Target, the RibT protein of Fructilactobacillus florum: MLYKYQDDNKRIAMGILSLAKVRDRADYLEQELHWYNDSKQRNLYLWRDQFNNWAGVIGTESFSSCLVVRRITLTPDVNTVFNIFNVLDDLKQLYPDIPLQGTLATQNYLNTWEQNNERKNA

Starting nanobody, numbered sequentially along the chain: DVQLQASGGGSVQAGGSLRLSCVASQNISSFEAIGWYRQVPGSQRERVALIFKGFIFYAGSVEGRFTISRDNAKNSIYLQMNNLKPEDSAVYYCRAISTTSYWGQGTQVTVSS

A model of the two together, with the target as the first chain:
Amino acid sequence: MLYKYQDDNKRIAMGILSLAKVRDRADYLEQELHWYNDSKQRNLYLWRDQFNNWAGVIGTESFSSCLVVRRITLTPDVNTVFNIFNVLDDLKQLYPDIPLQGTLATQNYLNTWEQNNERKNA
Amino acid sequence: DVQLQASGGGSVQAGGSLRLSCVASQNISSFEAIGWYRQVPGSQRERVALIFKGFIFYAGSVEGRFTISRDNAKNSIYLQMNNLKPEDSAVYYCRAISTTSYWGQGTQVTVSS
Repeated sequence: MLYKYQDDNKRIAMGILSLAKVRDRADYLEQELHWYNDSKQRNLYLWRDQFNNWAGVIGTESFSSCLVVRRITLTPDVNTVFNIFNVLDDLKQLYPDIPLQGTLATQNYLNTWEQNNERKNA
Repeated sequence: DVQLQASGGGSVQAGGSLRLSCVASQNISSFEAIGWYRQVPGSQRERVALIFKGFIFYAGSVEGRFTISRDNAKNSIYLQMNNLKPEDSAVYYCRAISTTSYWGQGTQVTVSS
């Protein structure tokens, strides 16, 4: 389940974000949080897994024709393709009428997720 | 080749306490995350407590009753389990996570009403 990030959740969000190997310095992570807060089109979500554990941080940016999935970061214990698909399912439920698109970092997740959905519906 | 040895399980009446221990074959500060999981027959293993980068996450059902801790000098992690309930009965596994996941053999906890 997705929960919109608020500044009261900063400790949880920073903890999960620090797992990203590319930018794990606290000043870079804080700049990323600020960047999401600087625009109404950008959102952060906290994600709870099927056992109701805090397990992810999800970053999005809305455009007129799509929602760009900029970040999916899961805690190491649940960082699986299955749970990535659960995150994308939750995003699609929150934004049912617009397509999801990826970045260089996330597009492979979206491609695999869309292929999996086609197999289920075929 | 990482080995994890869990111990400290047993039988206890509801309201009682147990302390689980897990000893690792290498320095536990080298792992990205370490923690405790539990499994009842017919279910998947579920998170009880996880430590990563100084952050601690508990399952909601155990928060306030269980405490995870670590001793880097002994390469050990612990789970102090207070005010035990029958629904806490399970096999408890310690887990260490790096590029892959390593599991201990498990220790049985049985809480009778």

Nothing here is measured experimentally; all structures and binding effects are computational predictions.

Step 1. Introduced together into the binder, K53→R, F57→L, Y58→R and I97→L give a predicted affinity that is compromised. In the starting design, CDR2 residue K53 forms a salt bridge with target D24 and a hydrogen bond to the backbone of target S18. F57 packs against target I16 and W54, Y58 grazes target N53, and I97 in CDR3 rests on target P76 and D77. The variant has no reliable pose, so the loss cannot be traced to one mutation. The starting design remains the template, the best design so far.

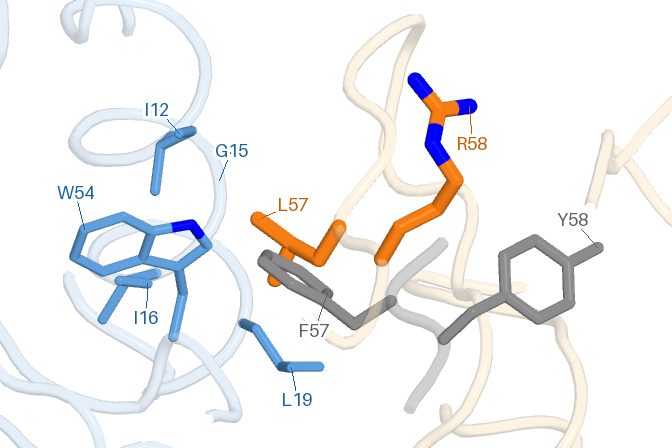
F57→L and Y58→R near target I12, I16 and W54, with old side chains in gray, new ones in orange and target residues in blue. Each close-up shows one of several predicted models, with close polar atoms joined by dashes; the discussion ignores those that don't recur across predictions.

Step 2. The E32→G, I97→R variant should bind the target less tightly than the template, which is kept. E32 in CDR1 lies against target L19 and P76, and glycine has no side chain to offer them. Arginine at 97 might seem a partner for target D77, but it may cover the neighboring proline less well than isoleucine. No placement is dependable enough to check either idea.

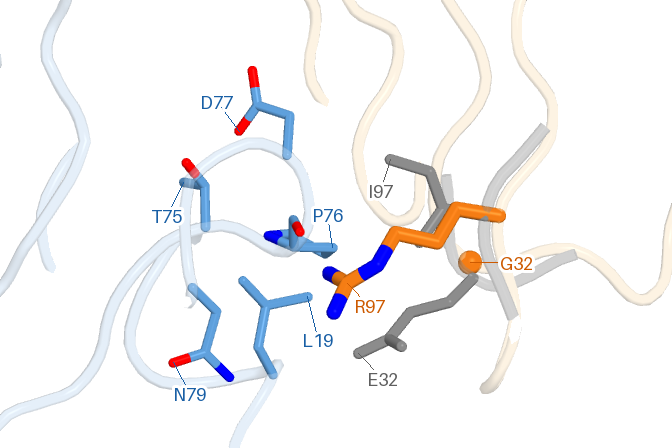
I97→R and E32→G, overlaid on the template's pose, near target L19, P76 and D77.

Step 3. Predicted affinity following L50→Q, F52→L, A59→M and R95→H turns out lower, and the template stands. Binder F52 covers target G15, I16, L19 and T75, binder L50 and R95 both lean on target D77, and A59 only brushes target N53. The variant's position is uncertain. Histidine is shorter than arginine and mostly neutral, so it may suit the aspartate less, though any of the four mutations could be responsible.

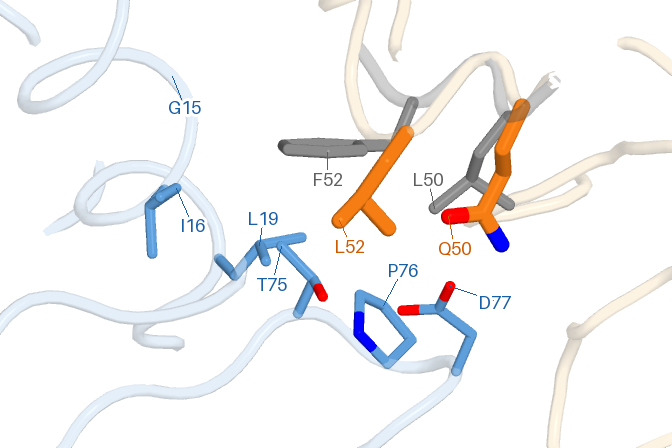
F52→L and L50→Q, overlaid on the template's pose, near target I16, L19 and D77.

Step 4. Combining L50→E, F55→V, R95→D and I97→L weakens the modelled affinity, and the set is dropped. No convincing complex emerges. Binder positions 50, 95 and 97 all border target D77, so two new carboxylates there would plausibly repel it. Valine also removes the ring that binder F55 lays over target G15.

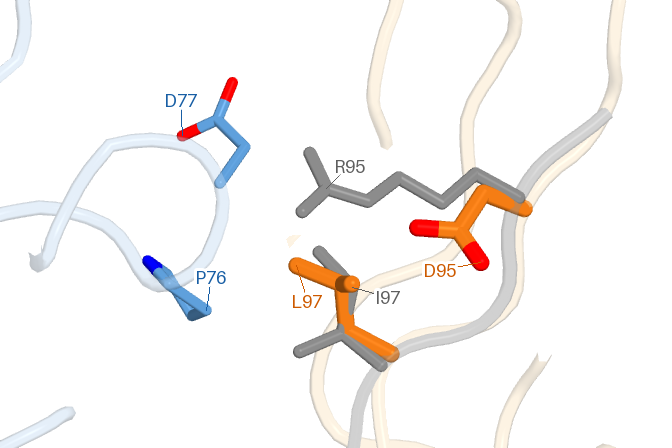
I97→L and R95→D, overlaid on the template's pose, beside target P76 and D77.

Step 5. The F55→L, R95→Y variant should bind more weakly than the template and is set aside. Its pose is unresolved. Tyrosine removes a positive charge beside target D77. Target G15, having no side chain, leaves a flat spot on its helix that a ring may cover better than a branched leucine.

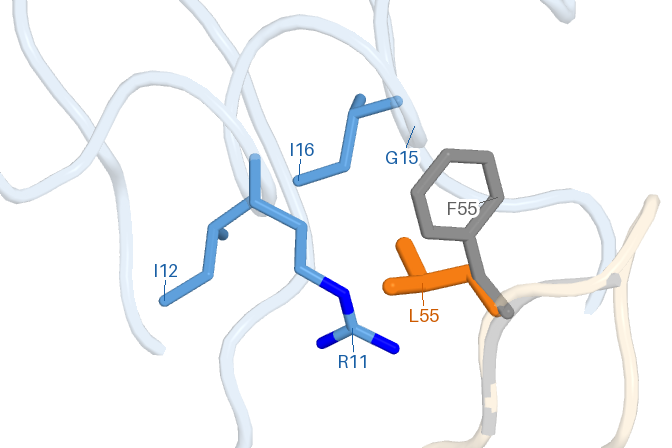
F55→L, overlaid on the template's pose, near target R11, I12 and G15.

Step 6. Affinity following F52→Y and F55→L is computed to be lower, leaving the template unchanged. Both original rings contact target G15, and the variant has no trustworthy pose. The new hydroxyl at 52 may fit poorly near target I16 and L19, but F55→L, shared with step 5, could equally explain the loss.

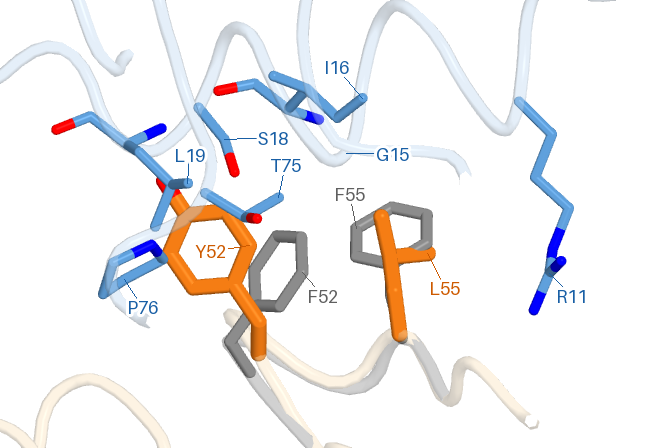
F52→Y and F55→L, overlaid on the template's pose, near target G15, I16 and L19.

Step 7. Introduced into the binder, F55→Y and F57→L give a predicted affinity that is greatly improved. Y55 keeps the contact with target G15 and extends it to M14. L57 trades the phenylalanine's contacts with target I16 and W54 for one with I12. Together they seem to seat CDR2 better along the target helix, although their shares cannot be separated. F57→L also appears in step 1, so its effect evidently depends on the mutations around it. This variant becomes the template.

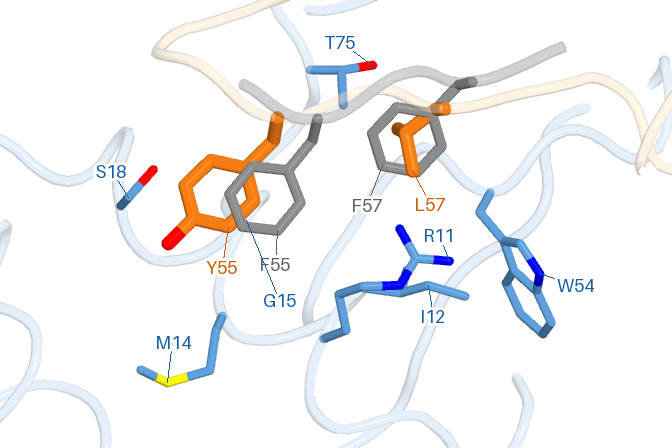
F55→Y and F57→L near target I12, M14, G15 and W54.

Step 8. The K53→E, L57→V variant should bind far less tightly than the new template, and neither mutation is kept. Binder K53 now only skims target S18, L19 and D24, but glutamate would bring a like charge toward D24. Valine may be too short to reach target I12 as L57 does. Without a credible pose, both remain inferences.

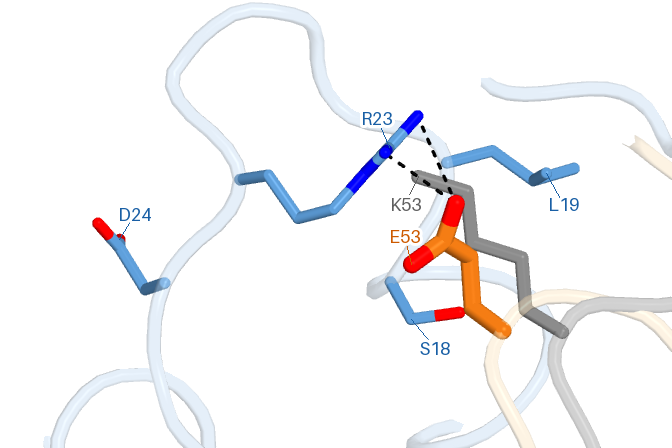
K53→E near target S18, L19, R23 and D24.

Step 9. Predicted affinity following F52→R, Y55→F, I56→V and L57→V turns out much lower, so the template holds. The variant cannot be placed with confidence. Binder I56 has no lasting target contact, but the other three residues all face the helix. A charged arginine against target I16 and L19 is a likely liability, alongside the lost hydroxyl at 55 and the shorter side chain at 57.

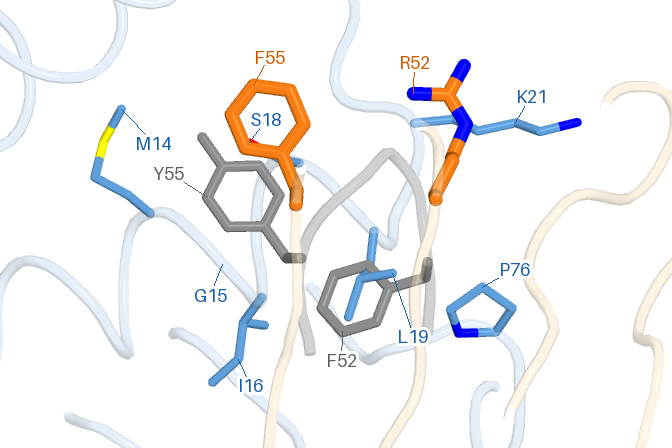
F52→R and Y55→F near target M14, G15, I16 and L19.

Step 10. Together, E32→D and A59→I sharply reduce the computed affinity and are discarded. In the template, binder E32 rests on target P76 and A59 scarcely meets target N53. The variant has no settled pose, and these modest contacts do not explain so large a loss.

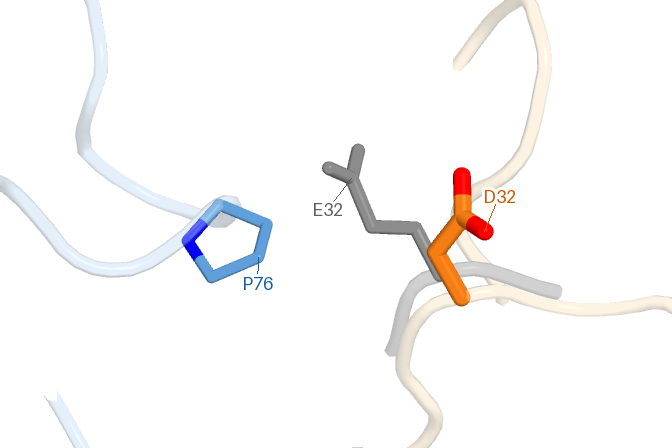
E32→D, overlaid on the template's pose, beside target P76.

Step 11. The Y55→F, I97→R variant should bind much more weakly than the template, which stays. Y55 on target M14 and G15 loses its hydroxyl, and I97 on target P76 and D77 gives way to a long, charged side chain. No reliable complex is found. Each mutation has appeared in another losing set, but neither has been tried alone.

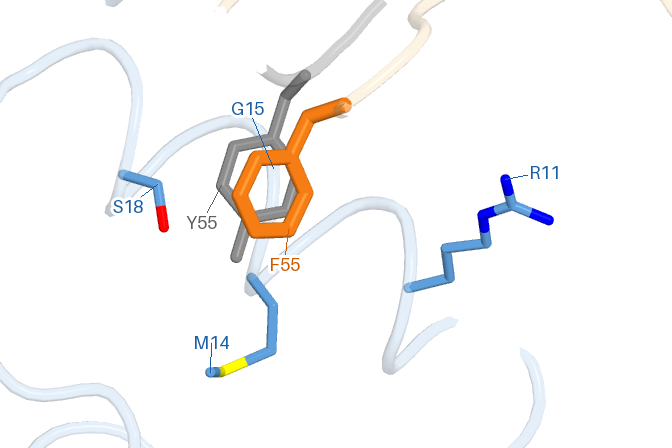
Y55→F near target R11, M14, G15 and S18.

Step 12. Modelled affinity following F52→W and K53→N turns out lower, and the pair is not adopted. Binder W52 retains the contacts with target G15, I16, L19 and T75 and adds a hydrogen bond to the G15 backbone. N53 just grazes target S18, losing the lysine's faint contacts with L19 and D24. The contacts do not account for the decline, and an extra hydrogen bond clearly does not guarantee a better design.

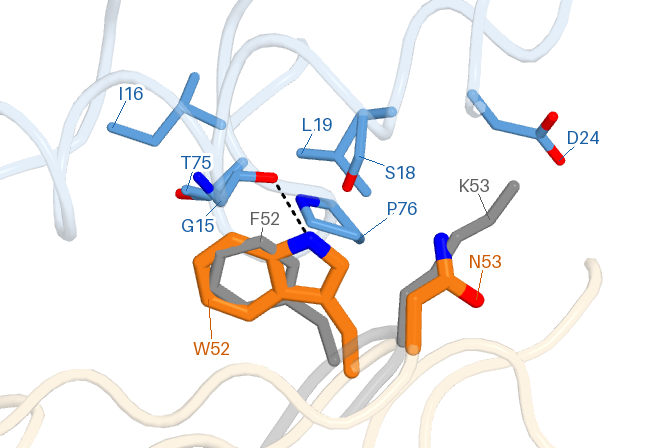
F52→W and K53→N near target G15, I16, S18 and L19.

Step 13. Introduced into the binder, F52→S, A59→R, R95→K and I97→M give a predicted affinity that is severely compromised, and the template is retained. The pose is undetermined. Serine would probably leave target I16 and L19 uncovered, while the mutations at 95 and 97 reshape the contact with target D77 and the one at 59 adds bulk near target N53.

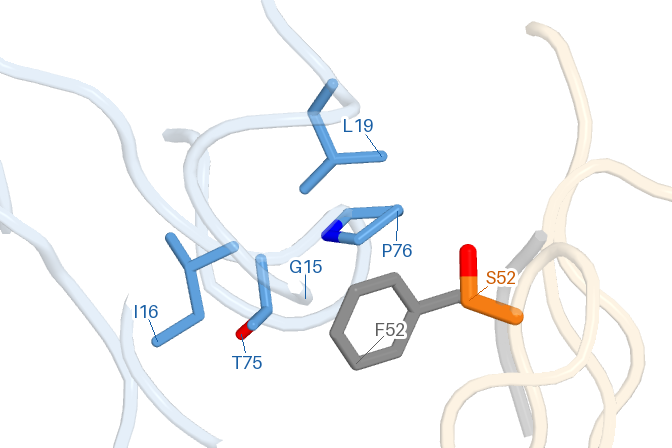
F52→S, overlaid on the template's pose, near target G15, I16, L19 and T75.

Step 14. The F52→N, K53→H variant should bind far less tightly than the template and is left behind. It too lacks a dependable pose. Since binder K53 hardly engages the target, the likelier cause is the small polar asparagine replacing a ring on hydrophobic target I16 and L19.

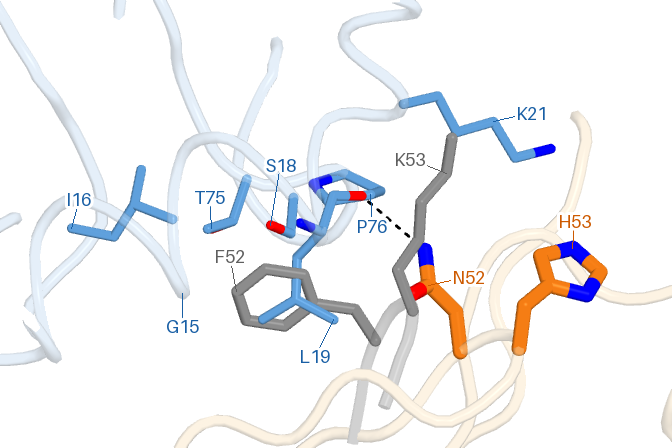
F52→N and K53→H near target G15, I16, S18 and L19.

Step 15. Predicted affinity following F52→L, K53→G, G54→E and I56→T turns out higher. Binder L52 keeps target I16 and L19 while giving up G15 and T75, which suggests that hydrophobic cover here does not require a ring. G53 and T56 make no steady contact. Binder E54 lightly touches target R11, a complementary charge, and Y55 now packs against R11 too, while framework Q44 loses contact with target F51. The gain belongs to the whole set, particularly as F52→L is also in the losing set of step 3. All four mutations enter the template.

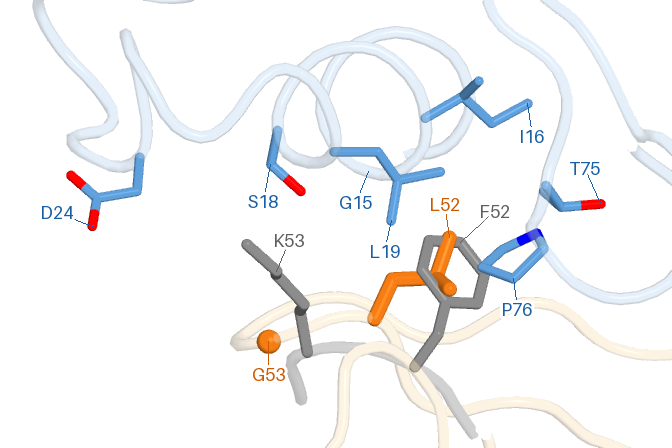
F52→L and K53→G near target I16, S18, L19 and D24.

Step 16. Adding S29→D and I34→L improves the computed affinity, and both are carried forward. Neither CDR1 position makes steady contact with the target, before or after. Binder L50 gains packing against target T75, so a small indirect adjustment of the binding face is possible, but the contacts offer no direct explanation.

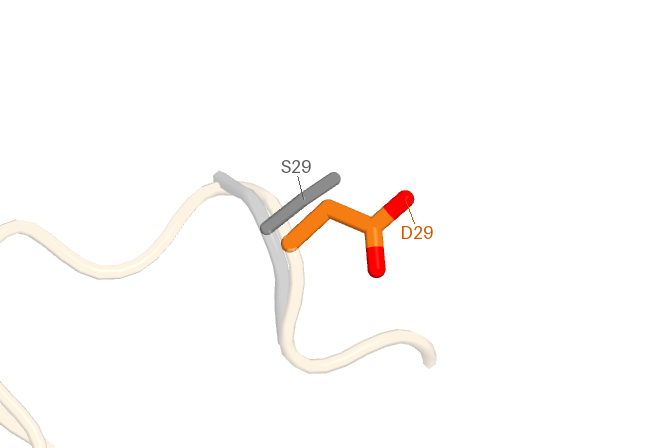
S29→D, with no target residue close enough to be drawn.

Step 17. The E32→W, L52→Y variant should bind much less tightly than the template and is dropped. Binder E32 lies on target L19 and P76, and L52 on target I16 and L19. Two large rings may crowd each other around L19, though the pose is too uncertain to tell. As in step 6, tyrosine at 52 accompanies a loss.

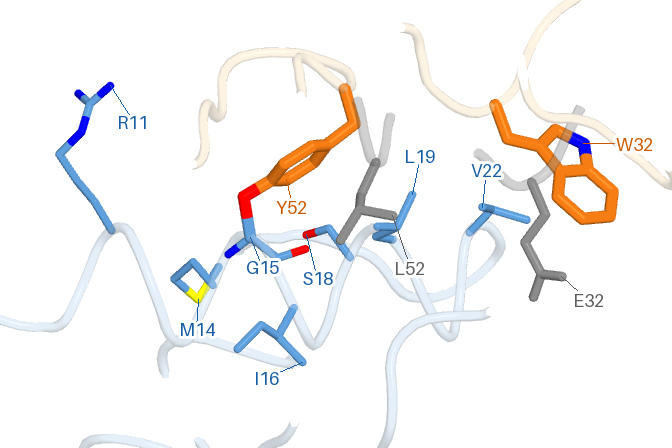
L52→Y and E32→W near target G15, I16, L19 and V22.

Step 18. Predicted affinity following E32→T and E54→Q turns out essentially unchanged, so the template is kept. T32 holds on to target P76 but loses L19. The hydrogen bond from the backbone of binder E54 to target R11 gives way to glancing contacts of Q54 with R11 and D24, while Y55 gains packing on target L29. These changes may offset one another, and neither negative charge appears essential.

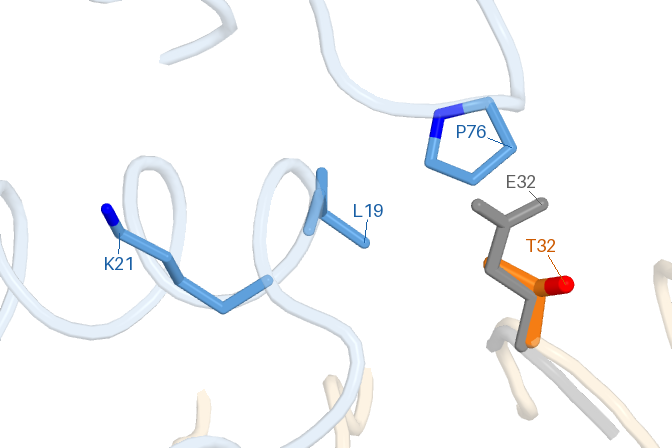
E32→T near target L19, K21 and P76.

The best design overall is the step 16 variant: DVQLQASGGGSVQAGGSLRLSCVASQNIDSFEALGWYRQVPGSQRERVALILGEYTLYAGSVEGRFTISRDNAKNSIYLQMNNLKPEDSAVYYCRAISTTSYWGQGTQVTVSS

It carries S29→D, I34→L, F52→L, K53→G, G54→E, F55→Y, I56→T and F57→L. It is predicted to bind far better than the starting design, with moderate confidence in the modelled interface.

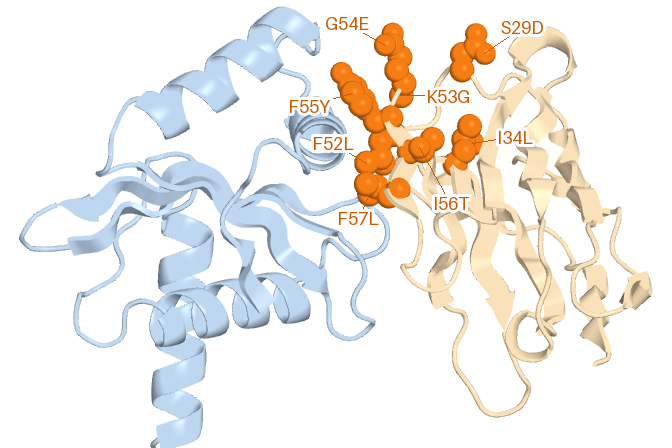
The whole final complex, with the target in pale blue, the binder in pale orange and side chains that differ from the start as orange spheres.

The predictions favor a binder that covers two patches of RibT. On the target helix from R11 to L19, they favor hydrophobic CDR2 side chains: leucine at 52 against I16 and L19, tyrosine at 55 across R11, M14 and G15, and leucine at 57 against I12. Binder position 53 can be glycine, and 54 accepts glutamate or glutamine near target R11.

On the target's T75–D77 loop, the favored arrangement keeps binder R47, which forms a salt bridge with D77 and hydrogen bonds to T75 and the backbone of target W54, and binder Y37, which hydrogen bonds to D77. Neither is tested by mutation. Binder L50 packs on T75, R95 on D77, and I97 on P76 and D77, while A33 and E32 help cover P76, with threonine tolerated at 32.

The predictions disfavor polar or charged residues and larger rings at binder position 52, loss of the tyrosine at 55, valine at 57, acidic residues beside target D77, and the replacements tried for R95 and I97. Every mutation here comes with at least one other, so these preferences are inferred from combinations.